# Reading the interface between a minibinder and a SnoaL-like polyketide cyclase

The target is a SnoaL-like polyketide cyclase from the Terrabacteria group, possibly one domain of a larger protein.

Target sequence: MSTTTSLDQDNLALVRKVSDAVNARRYDDMDALFATDFVDHNPAWSVDNLPALKALIKGAQEALDFRADLDALYPADGNRVIMQITFRGRHVKPVFGVAPTFKDVSWTSIEVYRIENDRVAERWVQADTAGLMRQVGVTLPQ

Starting binder, 65 residues: MEKITINEAYEELKIIFVTSKTKEEAIEKAKKFIKEAAAIKESNFTPETIAGLGWLAIGLSQLFN

Structure prediction before any mutation:
């Protein structure tokens, strides 16, 4: 039995537009998709805003030339979307302090988006950044 | 005000994660360091560069044992 509502469909469409903007490298399109008081949560990163998120994505796409392949979207609680993504690219410019290796890279992320007033208000992210770093040769000294 | 290069900033983050006793300590030191690095006018770090330091810190925190 389907439990997907019209609101759920709107929320899924909004989050899909975020992924589309990133794949199109149209970062200014994100401005209409996010709340002005948007907060991005990351354990090793200060509380971030939309300009900081756009800077991160832009820099990462320049270095890794990646696209976001959307594996799944799940609506939840009437105001959330869970996104499963695989990023796929190639290491073409310096990143993580490492000169380009020109290796194909892939890494995954699970992200939770909270939506308010048809805009993304908050995001929580768990991406396999360590796995990506290993692919381009970043290690910690022993 | 003393300039820091991007390579020096990358190395400092790695040192923080190697020398810290706990992951929580390393994360707090990394956040403080990135904030200080962003404030150094002489380094002229772009927003993309600052975001990249944060991204490295995320990955280093995941490697921490």

The target's site includes helical residues such as Leu56, Ala60, Thr129 and Met133, the strand residue Trp107, and loops carrying Trp45, Phe96 and Leu140. The binder meets it mainly through its third helix. All structures and effects here are computer predictions, and none has been confirmed by experiment. Each mutant is compared with the parent sequence, the best design so far.

## 1. Positions 50, 53 and 62

The first mutant has valine in place of Ile50, lysine in place of Leu53 and tyrosine in place of Gln62, all in the binder's third helix. Ile50 grazes the target's Trp45, Leu53 has no lasting contact, and Gln62 hydrogen-bonds to the target backbone at Ala127, Thr129 and Ala130.

The predicted effect is strongly negative, and no reliable complex emerges. Losing those hydrogen bonds is a plausible cause, though the substitutions cannot be separated.

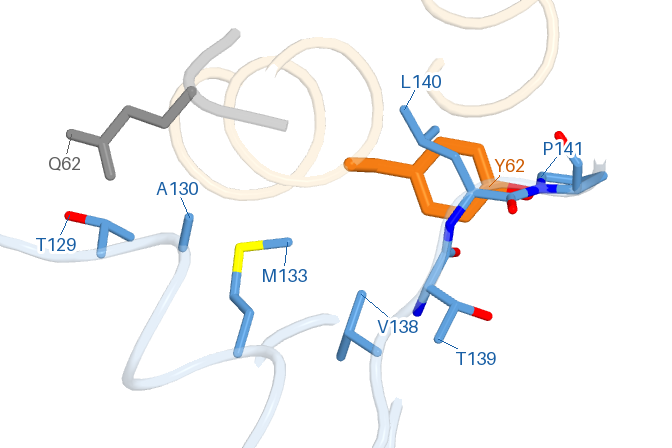
Tyrosine (orange) in place of Gln62 (gray), overlaid on the parent's pose, with target residues including Thr129, Ala130 and Met133 in blue. Throughout, dashed lines are the polar contacts of just the one model drawn; only those that persist from model to model count as bonds in the text.

## 2. Positions 5, 46 and 59

Serine goes in place of both Thr5 and Thr46, binder loop residues with no steady target contact, and alanine in place of Gly59. This third-helix glycine lightly touches the target's Thr129, Ala130 and Met133.

Computed binding goes down sharply. The serines make no contact either, while Ala59 presses against the target's Thr129 and Met133, and binder Leu60 loses Met133. The added methyl may hold the helix away, although the loop changes could contribute.

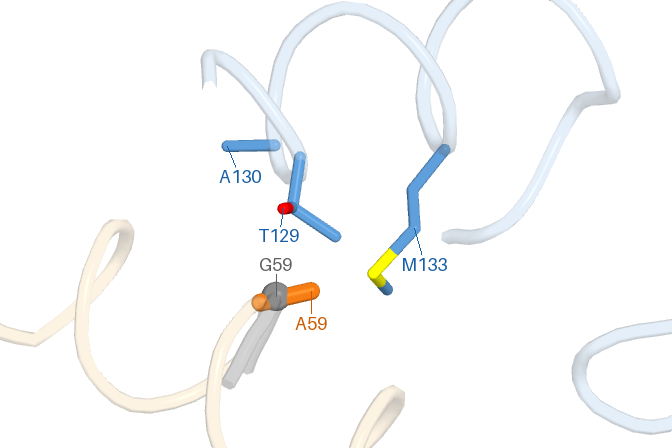
Alanine in place of Gly59, with the target's Thr129, Ala130 and Met133.

## 3. Position 63

This mutant carries phenylalanine in place of Leu63, which rests against the target's Ala130 and Leu140 near the binder's end.

Predicted affinity is about the same, so the parent stays. The ring keeps Ala130 and trades Leu140 for Met133 and Arg134, suggesting room for either hydrophobic shape.

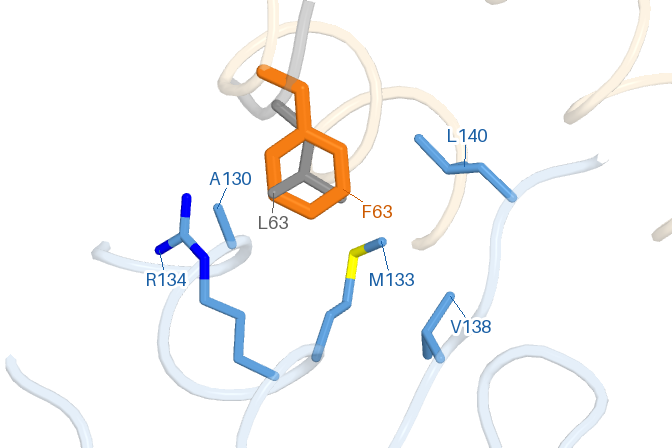
Phenylalanine in place of Leu63, near the target's Ala130, Met133, Arg134 and Leu140.

## 4. Positions 55, 62 and 63

Here the binder has tyrosine in place of Trp55, arginine in place of Gln62 and lysine in place of Leu63. Trp55 fills a largely hydrophobic pocket that includes the target's Leu56, Leu64, Phe96, Trp107 and Leu132. Gln62 bonds to target backbone, and Leu63 covers the target's Ala130 and Leu140.

By the model, this mutant is far less likely to bind, and its placement is uncertain. A smaller ring and new positive charges could each disturb the fit.

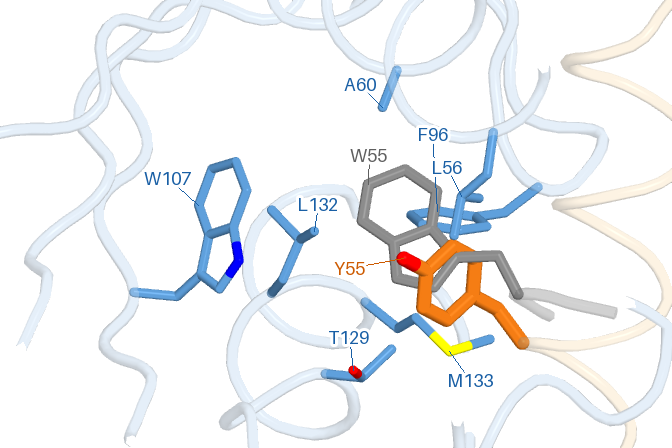
Tyrosine in place of Trp55, among target residues including Leu56, Phe96, Trp107 and Leu132.

## 5. Positions 34, 48 and 55

The substitutions are leucine in place of Ile34, glutamine in place of Glu48 and tyrosine in place of Trp55. Ile34, in the second helix, brushes the target's Trp45. Glu48 forms a salt bridge with the target's Lys58, and Trp55 occupies the pocket.

Predicted affinity is lower. Leu34 settles against Trp45, but neutral Gln48 loses the salt bridge, and Tyr55 no longer reaches the target's Leu64, Val95, Trp107 or Leu132. Either loss might explain the decline.

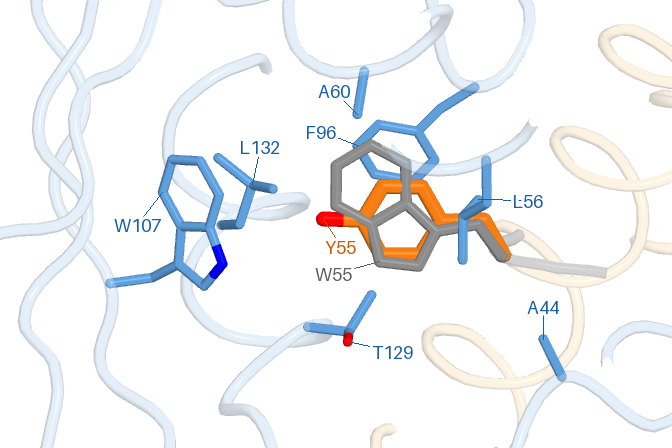
Tyrosine in place of Trp55, with target residues including Leu56, Ala60, Phe96 and Thr129.

## 6. Position 54

Next comes tyrosine in place of Gly54, a third-helix residue that only skims the target's Ala44 and Trp45.

Computed binding goes up, and this mutant becomes the parent sequence. Tyr54 lies against the target's Trp45, Ser46 and Val47, probably covering surface that glycine leaves bare. Binder Lys14 also gains a hydrogen bond to the backbone of target Thr139.

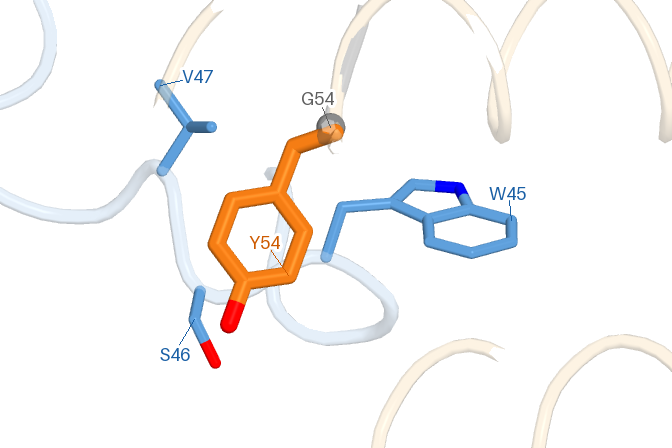
Tyrosine in place of Gly54, beside the target's Trp45, Ser46 and Val47.

## 7. Position 59

The Tyr54 parent receives alanine in place of Gly59, where the binder just meets the target's Thr129, Ala130 and Met133.

Predicted affinity is much lower, with no dependable pose. This substitution, confounded in mutant 2, is therefore damaging alone. Alanine normally suits helices better than glycine, so crowding is the likelier explanation.

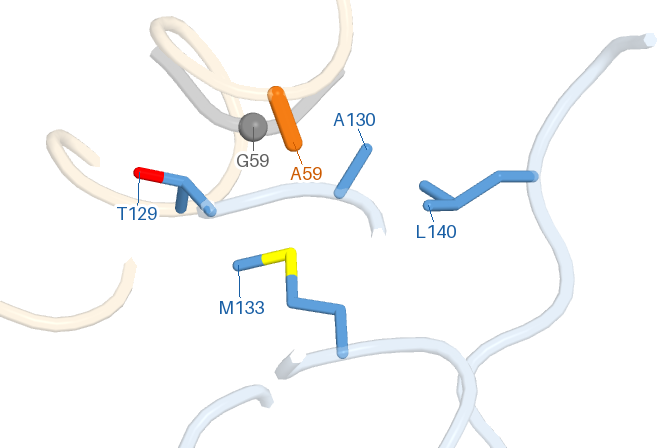
Alanine in place of Gly59, with the target's Thr129, Ala130, Met133 and Leu140.

## 8. Position 54

This mutant has arginine in place of Tyr54, whose ring covers the target's Trp45, Ser46 and Val47.

The predicted effect is neutral, and tyrosine is retained. Arg54 keeps only Trp45. Arginine's long chain and flat charged end can lie along an indole ring, so covering Trp45 may matter more than being aromatic.

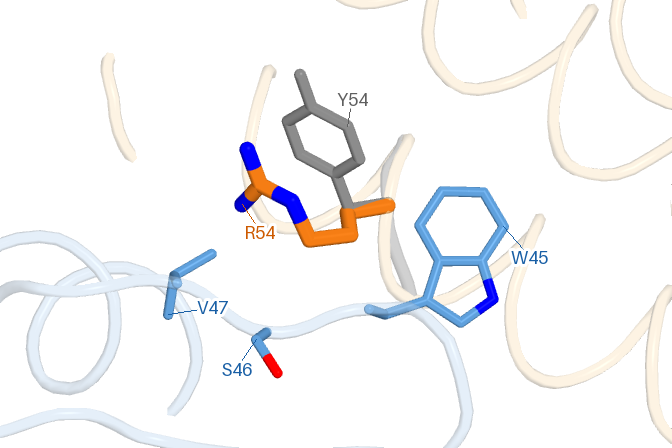
Arginine in place of Tyr54, with the target's Trp45, Ser46 and Val47.

## 9. Position 10

In the first helix, phenylalanine goes in place of Tyr10, which leans on the target's Phe96 and Gly97.

Computed binding holds roughly level, leaving the parent unchanged. Phe10 touches the same residues, so the hydroxyl appears dispensable.

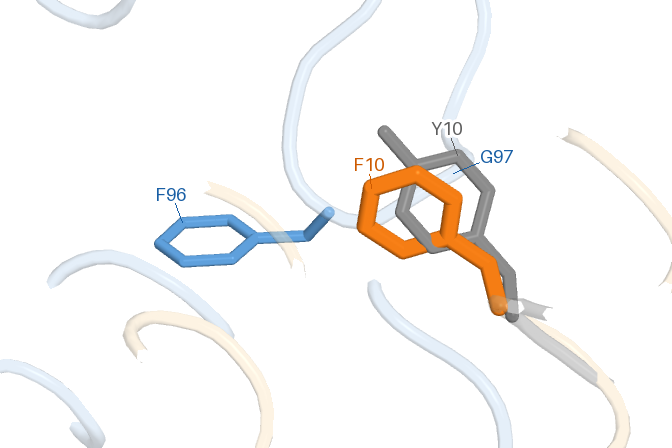
Phenylalanine in place of Tyr10, next to the target's Phe96 and Gly97.

## 10. Position 59

Now the binder has methionine in place of Gly59, which faintly contacts the target's Thr129, Ala130 and Met133.

The model finds this mutant much less likely to bind. Met59 reaches the target's Phe96, Thr129, Leu132 and Met133, but binder Trp55 loses Val95, Trp107 and Thr129. As with alanine, added bulk seems to interfere with the seating of the helix, so new contacts need not mean a better fit.

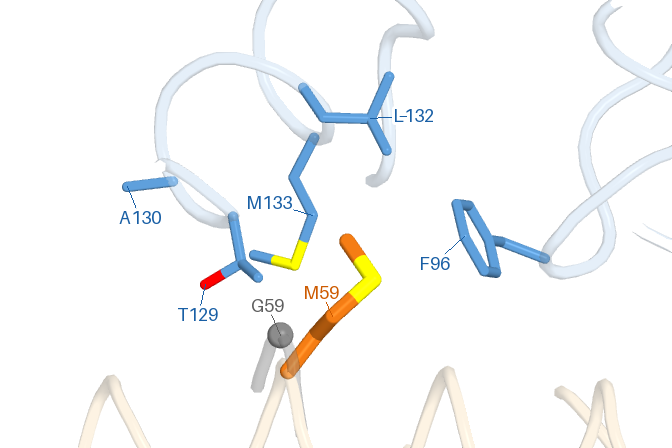
Methionine in place of Gly59, among the target's Phe96, Thr129, Leu132 and Met133.

## 11. Position 60

The substitution is threonine in place of Leu60, a third-helix residue lying against the target's Met133.

Computed binding goes down steeply. Thr60 hardly reaches the target's Met133 or Leu140. Shorter, more polar and less suited to helices, threonine probably covers this greasy patch poorly.

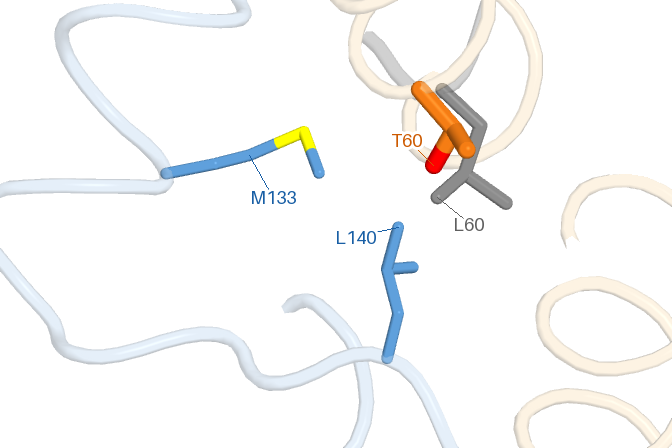
Threonine in place of Leu60, with the target's Met133 and Leu140.

## 12. Positions 11, 56 and 60

This mutant combines histidine in place of Glu11, phenylalanine in place of Leu56 and isoleucine in place of Leu60. Glu11, in the first helix, grazes the target's Pro141. Binder Leu56 contacts the target's Phe96 and Met133, and Leu60 shares Met133.

The predicted effect is negative. His11 has no steady contact, Phe56 adds the target's Val138, and Ile60 keeps Met133. These contacts offer no clear explanation. Isoleucine, like threonine, branches close to the backbone and might fit awkwardly, but it is not tested alone.

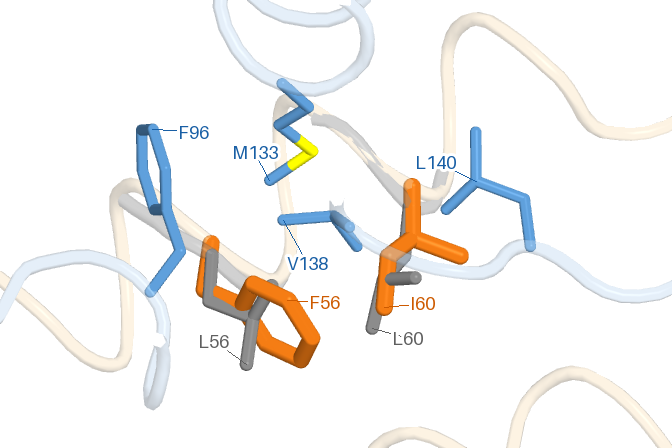
Phenylalanine in place of Leu56 and isoleucine in place of Leu60, near the target's Phe96, Met133 and Val138.

## 13. Position 44

Glycine goes in place of Asn44, a binder loop residue without lasting target contact.

Predicted affinity is essentially unchanged, and the parent stands. Gly44 also stays clear of the target, which probably explains the indifference.

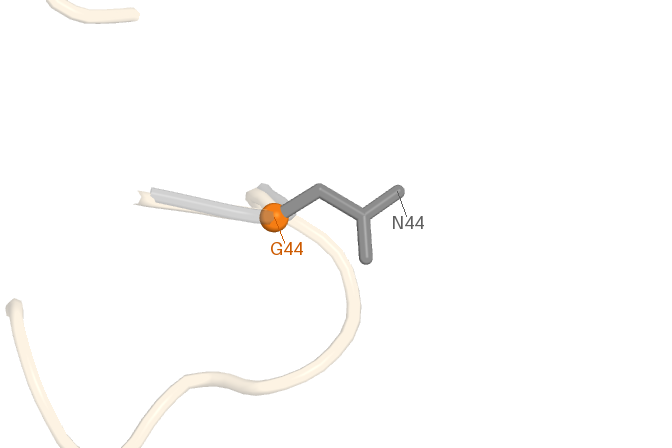
Glycine in place of Asn44, with no target residue near enough to draw.

## 14. Position 62

Here the only change is tyrosine in place of Gln62, whose hydrogen bonds go to the target backbone at Ala127, Thr129 and Ala130.

The mutant is far less likely to bind, by the model, which cannot place it confidently. Glutamine's slim amide can both donate and accept hydrogen bonds, and a bulky ring presumably cannot reproduce that geometry. This substitution could by itself account for mutant 1.

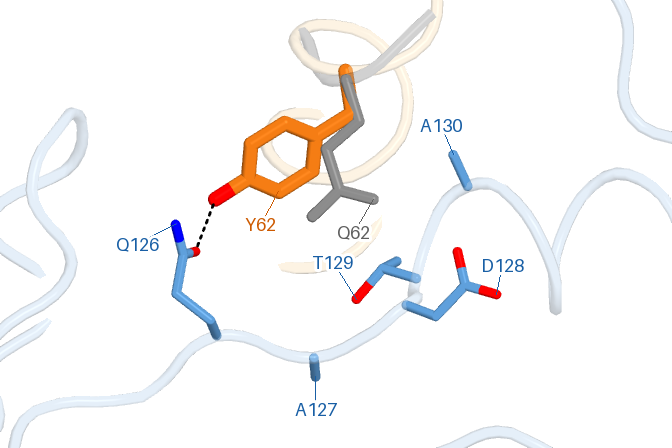
Tyrosine in place of Gln62, beside the target stretch from Gln126 to Ala130.

## 15. Positions 17, 30 and 63

The binder takes glutamine in place of Phe17, phenylalanine in place of Ala30 and lysine in place of Leu63. In the current parent, first-helix Phe17 rests on the target's Trp45, second-helix Ala30 brushes it, and Leu63 contacts the target's Ala130.

Predicted affinity is far lower, and no trustworthy pose results. Lys63, also present in mutant 4, may sit badly near the target's Arg134. The other substitutions could equally disrupt the binder's own packing.

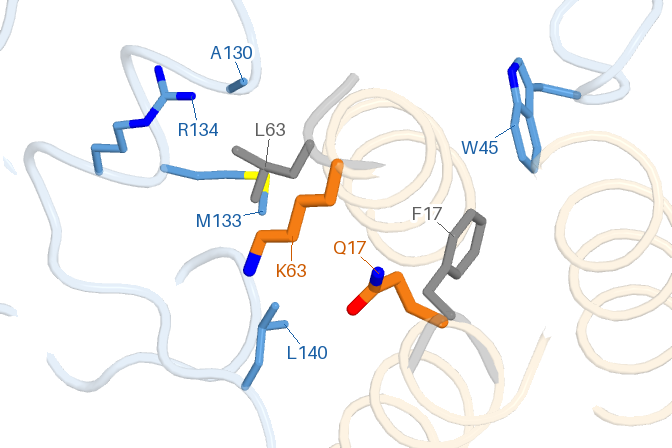
Lysine in place of Leu63 and glutamine in place of Phe17, overlaid on the parent's pose, with the target's Trp45, Ala130 and Arg134.

## 16. Positions 10, 56 and 57

This mutant has phenylalanine in place of both Tyr10 and Leu56, and leucine in place of Ala57. On the target, Tyr10 touches Phe96 and Gly97, binder Leu56 touches Phe96 and Met133, and Ala57 touches Trp45.

The predicted effect is positive, and all three substitutions are kept. Phe10 preserves its contacts, Phe56 extends to the target's Val138, and Leu57 only skims the target's Ala44. Fuller hydrophobic packing by Phe56 is a possible reason, but that residue also appears in the lower-ranked mutant 12. Phe10 alone is neutral and Leu57 is never isolated, so the credit belongs to the combination.

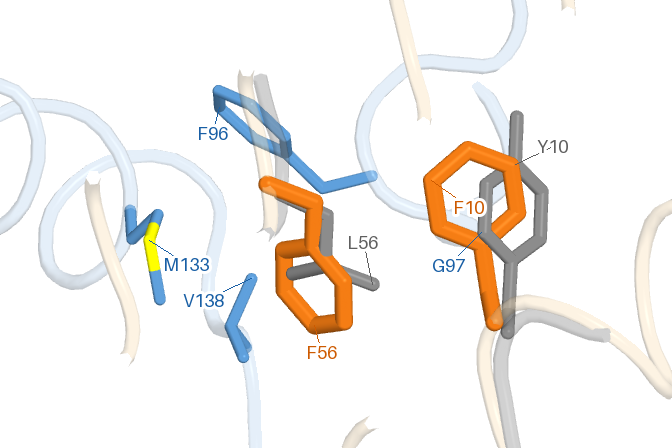
Phenylalanine in place of both Leu56 and Tyr10, with the target's Phe96, Gly97, Met133 and Val138.

## What the target wants

Mutant 16 is the best design overall, carrying Phe10, Tyr54, Phe56 and Leu57. Its modelled interface is confident, and its predicted affinity is much higher than the starting binder's.

Final sequence: MEKITINEAFEELKIIFVTSKTKEEAIEKAKKFIKEAAAIKESNFTPETIAGLYWFLIGLSQLFN

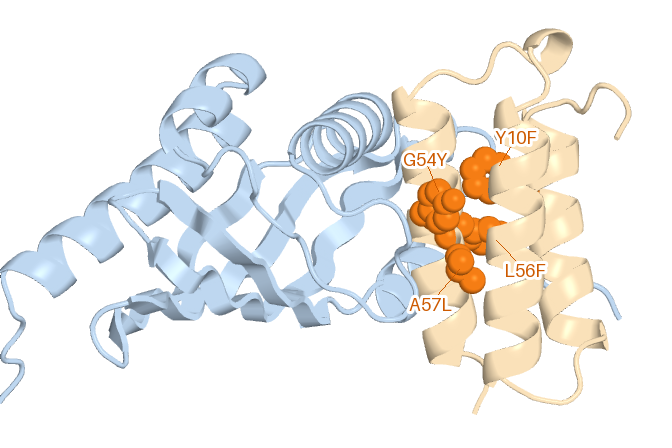
The final complex, with the target pale blue, the binder pale orange and side chains that differ from the start as orange spheres.

The predictions favor a closely seated third helix. Binder Trp55 fills the hydrophobic pocket, Gly59 leaves clearance beside the target's Thr129 and Met133, Leu60 covers Met133, and Gln62 bonds to the target backbone. Around these, they favor a large residue at binder position 54, tyrosine or arginine, against the target's Trp45. Leucine or phenylalanine suits binder positions 56 and 63, and tyrosine or phenylalanine suits position 10.

The clearest things to avoid in the binder, by the model, are added bulk at 59, threonine at 60 and tyrosine at 62. Shrinking Trp55, neutralizing Glu48 opposite the target's Lys58, and putting positive charge at 62 or 63 also look unfavorable, though that evidence comes only from combined substitutions.